# Fitting a helical minibinder to a strand surface of mixed chemistry

This site poses a problem of mixed chemistry. Its β-strands carry leucines and an isoleucine among lysines, an arginine, a glutamate and asparagines. Covering the nonpolar side chains also draws water away from their polar neighbours, which then need new partners.

The target is a desulfoferrodoxin ferrous iron-binding domain-containing protein from Bacteroidota: MKKIILPFIFLTLFALASKADPAKKVNLIYKSDTLSIEIVHPVKNANDHYIDLIIVLIDDKEFKTYKPKKQTNINAELMKIVIPKLKKGSEIVVKTRCNQFGNKNGSLDVQ

The starting binder has 63 residues: SALREFRREMRQQFRQRVRDFLRRGGSREEGLEILHEYLDNRADDPDPEFLRFVRAFAAFLEA

Here is the predicted structure of the unmutated complex.
Amino acid sequence: MKKIILPFIFLTLFALASKADPAKKVNLIYKSDTLSIEIVHPVKNANDHYIDLIIVLIDDKEFKTYKPKKQTNINAELMKIVIPKLKKGSEIVVKTRCNQFGNKNGSLDVQ
Amino acid sequence: SALREFRREMRQQFRQRVRDFLRRGGSREEGLEILHEYLDNRADDPDPEFLRFVRAFAAFLEA
């Protein structure tokens, strides 16, 4: 009984350490009415380990949500979104989640 | 909404990380890393109960 509890506690701590794998960085560029999103997220298998939720906010309001089922490649999730005529001073926030949990956000003030 | 669900999941994950930290008796430096990671991620969750939790954790680390 007591000996089984020790391995279980160790596995639980290890599992928590391995459950969160957020993106390393979220790079945003807005140019020519297009938002380019690069979510740096190195993985071994883009079909099994990927960014599964992307939420775009403009001035703190939900604009669009994406739910990819695989990653663009083993280094990053990449996407381009046409967002016409954002005004100078608008803020774009992109919230991202890994399917193994963990989040990373990026932001951009429109020039 | 997807934003509400995202926020609920992030709150659960942060609470779990803090609970695990307290249970294992982590260092003040480690606790500050947990807090700073949350803040660096554009901590814009408006939930007042959660904000009180974050502030209580920050105060705990200051003590």
């Amino acid at each position: 009984m007591k000996k089984i509890i020790l391995p279980f506690i160790f596995l639980t701590l290890f599992a928590l350490a391995s459950k969160a794998d957020p993106a390393k960085k979220v790079n945003l560029i807005y140019k020519s009415d297009t938002l380019s999103i690069e979510i740096v997220h190195p993985v071994k298998n883009a079909n099994d380990h990927y960014i599964d939720l992307i939420i775009v906010l403009i001035d703190d309001k939900e604009f669009k949500t994406y739910k990819p089922k695989k990653q663009t490649n083993i280094n990053a999730e990449l996407m381009k979104i046409v967002i016409p005529k954002l005004k100078k001073g608008s803020e774009i926030v992109v919230k991202t989640r890994c399917n193994q949990f963990g989040n990373k956000n990026g932001s951009l003030d429109v020039q | 909404s997807a934003l509400r669900e995202f926020r609920r999941e992030m709150r659960q994950q942060f609470r779990q990380r803090v609970r695990d930290f307290l249970r294992r008796g982590g260092s003040r430096e480690e606790g500050l890393e947990i807090l700073h990671e949350y803040l660096d991620n554009r901590a814009d969750d408006p939930d007042p109960e959660f904000l009180r939790f974050v502030r209580a954790f920050a105060a705990f680390l200051e003590a």

Every structure and every effect on binding described here comes from computation, not experiment.

At the outset, Leu3 and Phe6 of the binder's first helix lie against the target's strands, while Asn41 and Arg42 of its second helix make polar contacts. Each design changes the incumbent, the best binder so far, and is compared with it. Residues below belong to the binder unless assigned to the target.

## 1. M10N/E33H

M10N/E33H is predicted to be deleterious. Met10, in the first helix, packs against target Asn103, while Glu33, in the second, has no steady partner. The variant cannot be placed on the target with confidence, so its contacts are unknown and neither change can be singled out.

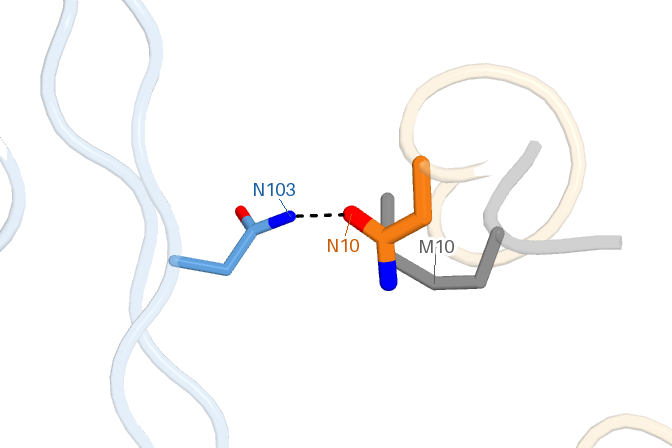
M10N beside target Asn103, with the old side chain in gray, the new one in orange and target residues in blue. Throughout, dashed lines are the polar contacts of just the one model drawn; the text goes by what most predictions agree on, which may be fewer bonds.

## 2. S1P/L3F

The pair S1P/L3F is predicted to be strongly deleterious. Ser1 hydrogen-bonds to target Glu62, and Leu3 nestles against target Leu57, Glu62 and Lys95. No reliable binding mode emerges for the variant. Proline lacks serine's hydroxyl and phenylalanine is bulkier than leucine, so either could disturb this corner.

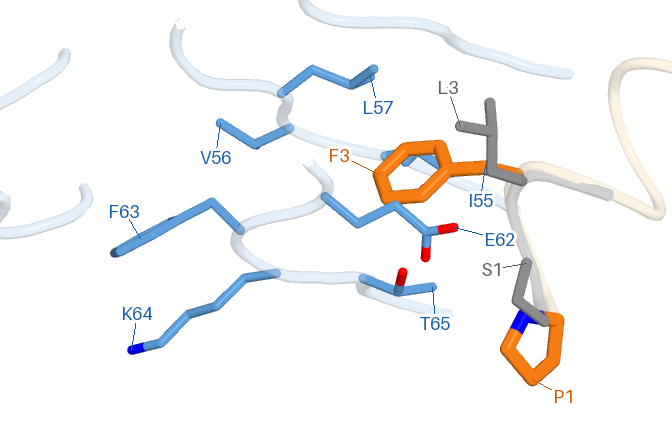
S1P/L3F overlaid on the earlier pose, near target Ile55, Leu57 and Glu62.

## 3. A2E/R42Y

A2E/R42Y is predicted to be beneficial and becomes the incumbent. Glu2 keeps alanine's packing on target Thr65, adding a salt bridge to target Lys67 and a backbone hydrogen bond to target Glu62. At position 42, arginine's salt bridge with target Glu91 gives way to a tyrosine hydrogen bond with target Asn103.

The binder also shifts. Leu3 gains a backbone hydrogen bond to target Glu62, Asn41 loses its bond to target Asn103, and Asp44 escapes the like charge of target Asp60. Better charge pairing may explain the gain, but the two changes share the credit.

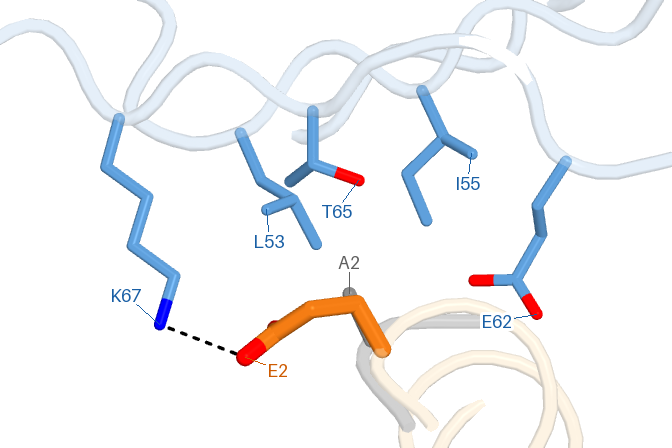
A2E among target Glu62, Thr65 and Lys67.

## 4. F6V/R7Y/N41W

Together, F6V/R7Y/N41W are predicted to be deleterious. Phe6 covers target Leu53, Ile55, Lys95 and Asn103, Arg7 sits near the like-charged target Lys95, and Asn41 hydrogen-bonds with target Asn105. The variant's placement is uncertain. Any relief of repulsion may be outweighed by shrinking Phe6 or crowding position 41.

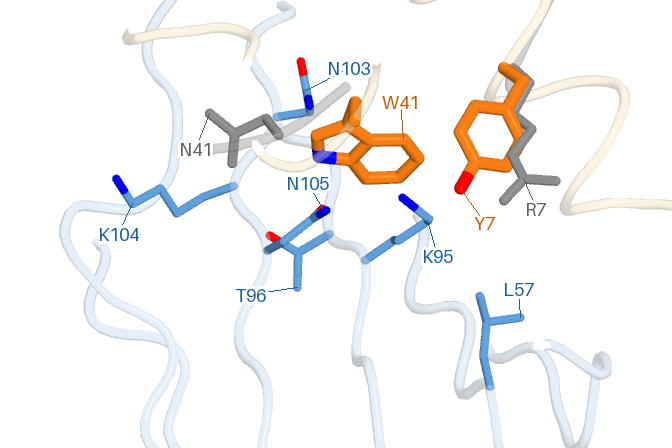
R7Y and N41W overlaid on the earlier pose, near target Lys95, Asn103 and Asn105.

## 5. M10N

On its own, M10N is predicted to be strongly beneficial, and it is carried forward. Methionine only packs against target Asn103, whereas asparagine hydrogen-bonds to it, plausibly satisfying a polar group at the interface. Design 1 included this change too, but with E33H and without A2E/R42Y, so either difference could account for the contrast.

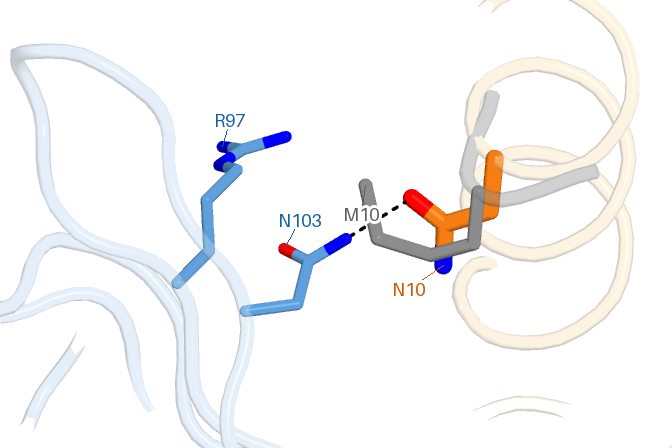
M10N with target Arg97 and Asn103.

## 6. E37A/Y42A

Prediction marks E37A/Y42A as strongly deleterious. Glu37, in the second helix, has no steady contact, but Ala37 packs on target Pro22 and Phe101 and forms a backbone-to-backbone hydrogen bond with target Asn103. Ala42 loses tyrosine's hold on that asparagine. As the binder shifts, Phe14 and Arg17 reach target Phe101, while Leu3 leaves target Leu57 and Phe6 leaves target Arg97 and Asn103. The new contacts apparently do not repay the losses.

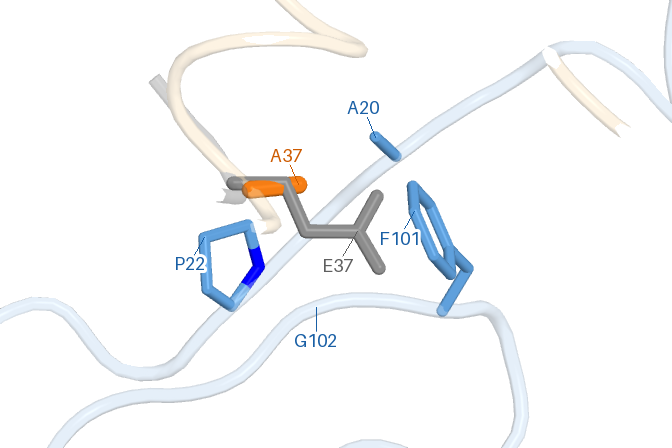
E37A near target Pro22 and Phe101, with the old binder overlaid on the new pose.

## 7. L3H

The single change L3H is predicted to be strongly deleterious. Leucine fits between target Leu57, Glu62 and Lys95, and with histidine there the model finds no dependable pose. As with phenylalanine in design 2, a flat ring may be a poor substitute for a branched aliphatic chain.

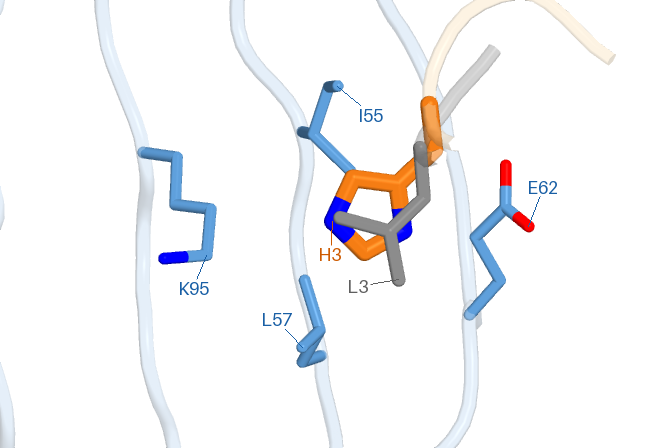
L3H overlaid on the earlier pose, among target Ile55, Leu57, Glu62 and Lys95.

## 8. E37A

E37A alone is predicted to be strongly deleterious. Alanine again meets target Pro22 and bonds to the backbone of target Asn103, and Arg17 reaches target Ser18. The accompanying shift breaks Asn41's hydrogen bonds with target Asn105 and Tyr42's with target Asn103. A residue with no steady contact can thus matter, perhaps by influencing how its helix sits.

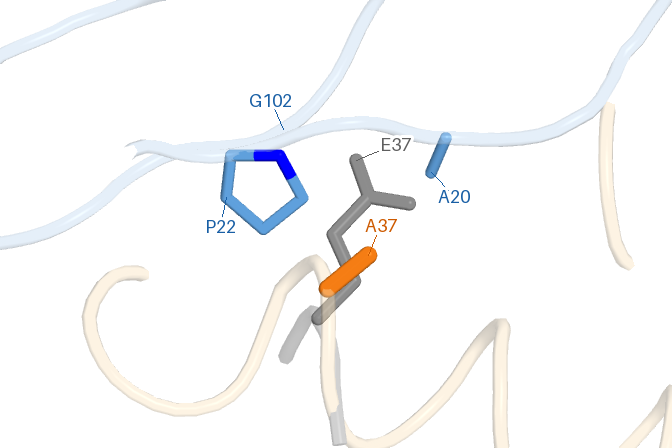
E37A near target Ala20, Pro22 and Gly102, with the old binder overlaid on the new pose.

## 9. N41G

For N41G, the predicted effect is strongly deleterious. Asn41 makes two hydrogen bonds with target Asn105, whereas glycine merely grazes target residues 103 to 105. The binder moves, letting Asp40 pack on target Lys104 and pair backbones with target Asn105. In this setting, that seems an inadequate replacement.

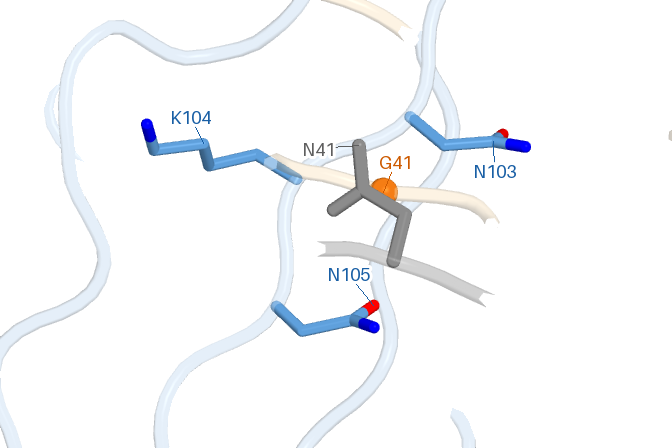
N41G beside target Asn103, Lys104 and Asn105.

## 10. Q13E/E33H

Q13E/E33H is predicted to be deleterious. Position 13, in the first helix, only brushes target Phe101 as either glutamine or glutamate, and position 33 still has no steady partner. The contacts do not explain the loss.

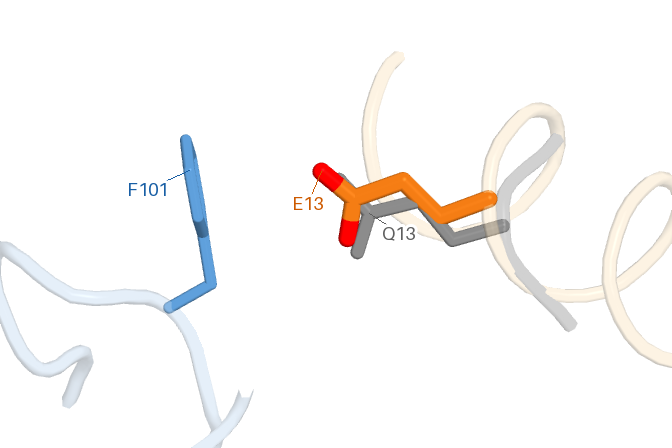
Q13E near target Phe101.

## 11. E33H/Y42A

Combining E33H/Y42A is predicted to be strongly deleterious. His33 finds no lasting contact, Ala42 gives up tyrosine's hydrogen bond and packing with target Asn103, and Phe6 loses touch with target Arg97. Removing the tyrosine is the more visible cause, though it is not isolated here.

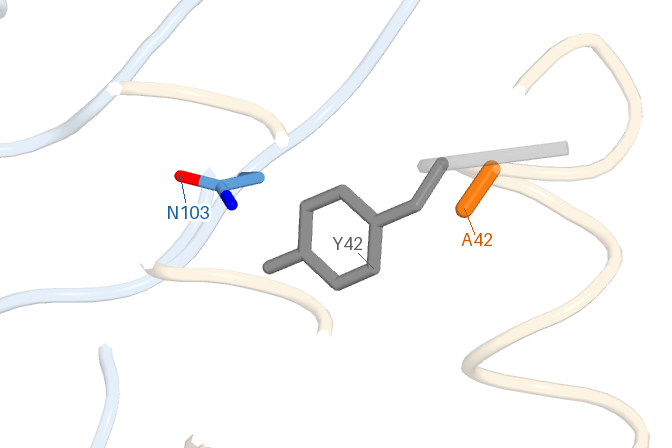
Y42A beside target Asn103.

## 12. Q12R/E33H/E37A

The triple change Q12R/E33H/E37A is predicted to be deleterious. Position 12 stays clear of the target, and His33 just skims target residues 19 to 21. Ala37 makes the same contacts as in design 6. The shift costs Glu9 its salt bridge with target Arg97, Asn41 its backbone bond to target Asn105, and Tyr42 its bond to target Asn103. Once more, alanine's gains appear to come at the expense of existing polar contacts.

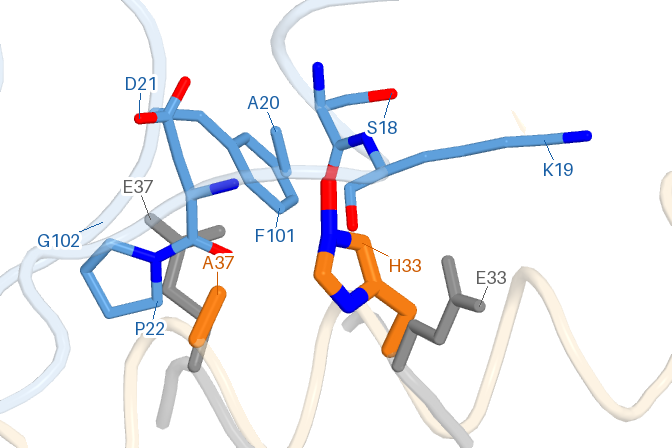
E33H/E37A near target Lys19, Pro22 and Phe101, with the old binder overlaid on the new pose.

## 13. R17G/N41I/Y42F

R17G/N41I/Y42F is predicted to be strongly deleterious. Ile41 packs on target Asn103 in place of bonding with target Asn105, and Phe42, lacking a hydroxyl, loses steady contact. Glu2's backbone bond to target Glu62 also goes as the binder shifts. Position 17 has no stable partner either way, although glycine could weaken the first helix. The lost hydrogen bonds are a plausible cause.

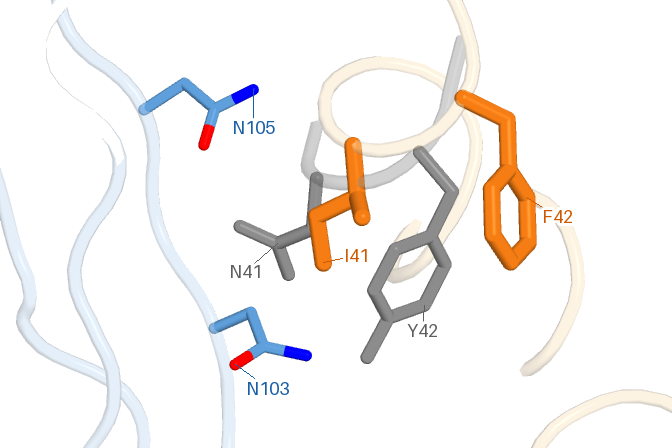
N41I/Y42F near target Asn103 and Asn105, with the old binder overlaid on the new pose.

## 14. L3R/Y42F

With L3R/Y42F, the prediction is strongly deleterious, and no trustworthy complex forms. Arginine would bring a long, positive side chain to leucine's place beside target Leu57 and Lys95, while phenylalanine cannot make tyrosine's hydrogen bond to target Asn103. Either may contribute, but all three replacements of Leu3 have now accompanied an unresolved pose.

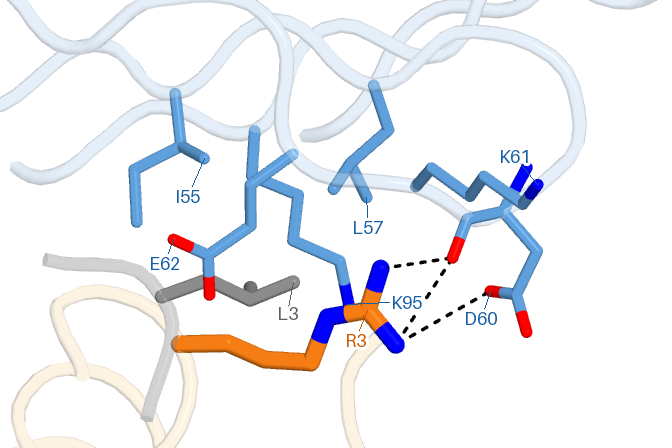
L3R among target Leu57, Glu62 and Lys95.

## 15. Q13E

Taken alone, Q13E is predicted to be strongly deleterious. Glutamate, like glutamine, makes only glancing contact with target Phe101, so the contacts offer no explanation. The loss is larger than in design 10, where E33H accompanies it.

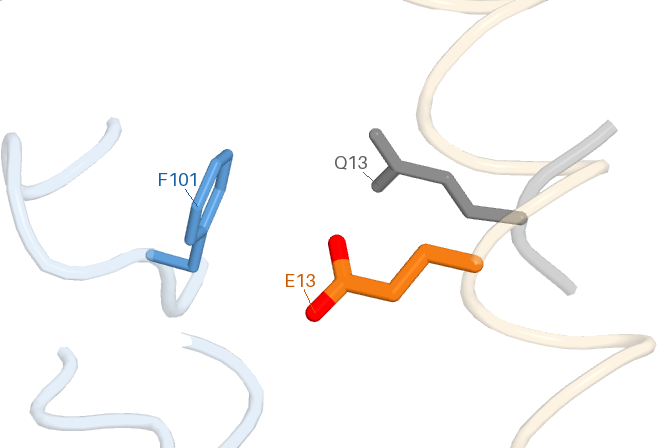
Q13E beside target Phe101.

## 16. D44N

D44N is predicted to be strongly deleterious. Asp44, in the loop after the second helix, forms a salt bridge with target Lys95, and the asparagine variant has no well-defined pose. Because the two side chains are nearly the same shape, the negative charge is probably what matters.

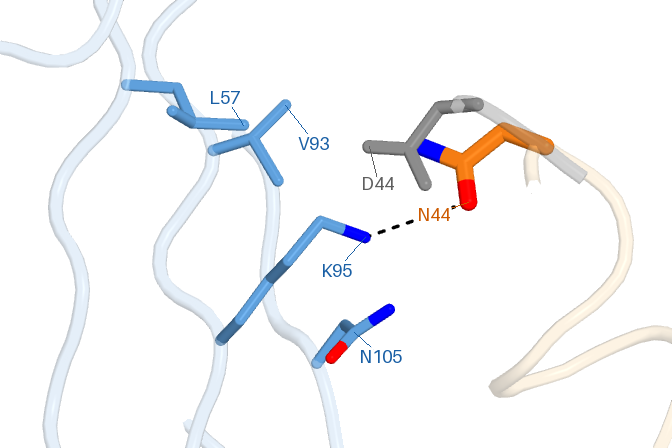
D44N near target Val93, Lys95 and Asn105.

## 17. Q13E/E37A/N41G

The combination Q13E/E37A/N41G is predicted to be beneficial and becomes the incumbent. Glu13 now packs on target Phe101. Ala37 packs on target Pro22 and pairs backbones with target Asn103, which Gly41 only brushes, having lost asparagine's bonds to target Asn105. In the shifted pose, Arg17 bonds to the backbone of target Ser18 and lies along target Lys19 and Ala20. Asn10 and Tyr42 both lose their hydrogen bonds to target Asn103.

Each of these changes alone is predicted to be strongly deleterious on the same incumbent, so their effects do not add. One interpretation is that small residues at both 37 and 41 let the second helix settle against the target strand, in a position that also suits Glu13.

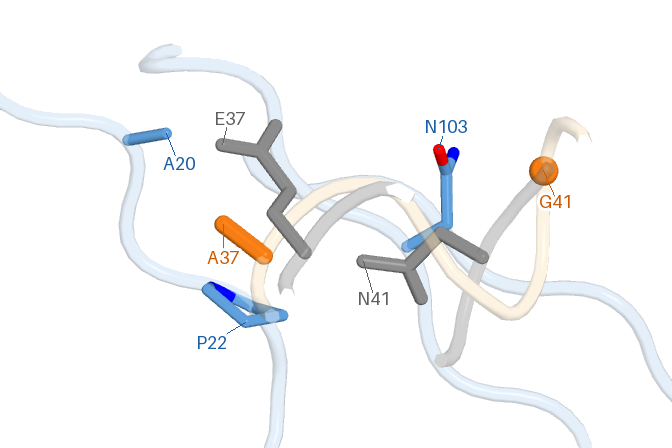
E37A and N41G near target Ala20, Pro22 and Asn103, with the old binder overlaid on the new pose.

## 18. E13V

E13V is predicted to be neutral, so the incumbent stays. Valine keeps the packing on target Phe101 and adds target Leu16. Binder Gln16 and Arg17 also reach that leucine, and Arg17 bonds to the backbone of target Ala15 while leaving target Lys19. In this pose, position 13 apparently does not need a charge.

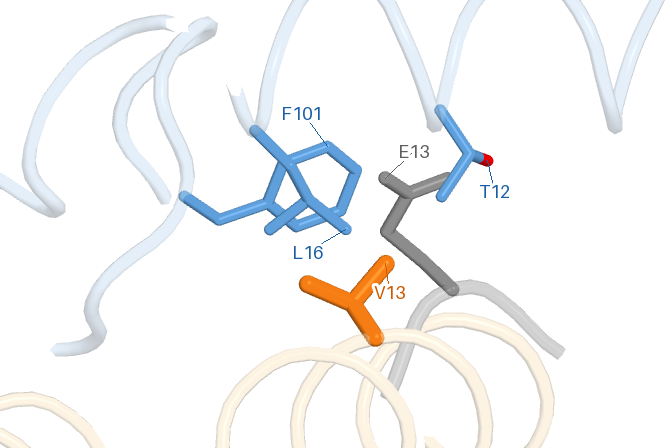
E13V with target Thr12, Leu16 and Phe101.

## 19. S1Y/R23K

S1Y/R23K is predicted to be deleterious. Tyr1 bonds to target Glu62 through its backbone, replacing serine's hydrogen bond, and position 23 in the first helix stays out of contact. Asn10 regains its bond to target Asn103, yet the design still falls behind. Losing the serine hydroxyl may be responsible, though it is not tested alone.

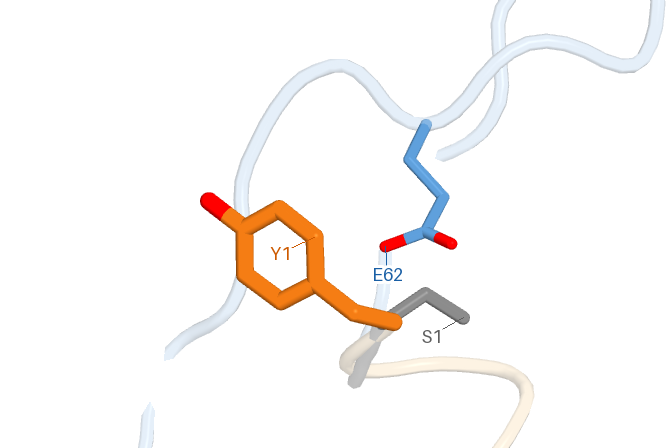
S1Y beside target Glu62.

## The resulting binder

The best overall is design 17, which carries A2E/M10N/Q13E/E37A/N41G/R42Y. It is predicted to bind far better than the starting binder, with a confidently modelled interface.

Its sequence is: SELREFRRENRQEFRQRVRDFLRRGGSREEGLEILHAYLDGYADDPDPEFLRFVRAFAAFLEA

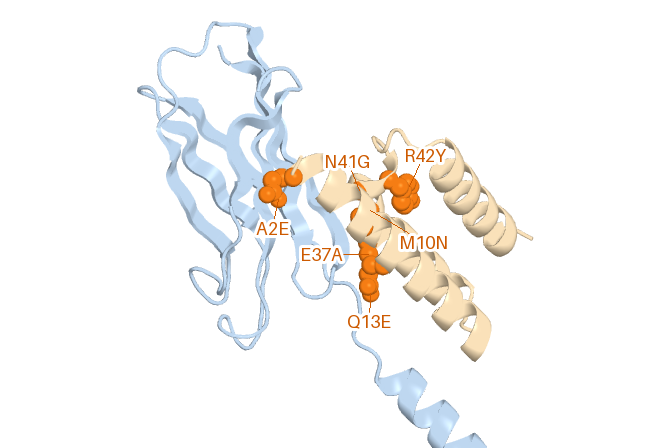
The final complex, with the target in pale blue, the binder in pale orange and side chains that differ from the start as orange spheres.

## What the predictions favor

On the target's strands, the predictions favor a nonpolar core ringed by complementary charges. Leu3 lies against target Glu62 and Lys95, and Phe6 covers target Leu53, Ile55, Lys95, Arg97 and Asn103. Acidic Glu2, Glu9 and Asp44 pair with target Lys67, Arg97 and Lys95 respectively, while Ser1 and the adjoining backbone bond to target Glu62.

Along target residues 103 to 105, they favor backbone hydrogen bonds from Ala37 and Asp40, with small side chains at 37 and 41 introduced together with Glu13. Once that pose is reached, glutamate or valine serves at 13. Arg17, Glu33 and Tyr38 extend the interface to the target loop around Lys19 and Ala20. Asn10 and Tyr42 arrive in beneficial steps but have no steady contact in the final complex, so their continued value is uncertain.

The predictions argue against rings or a positive charge at position 3, against neutralizing Asp44, and against making the changes at 13, 37 and 41 singly. Bulky residues at 41 and replacements of Ser1, Phe6, Glu33 or Tyr42 also fare poorly, though they are tested only alongside other changes.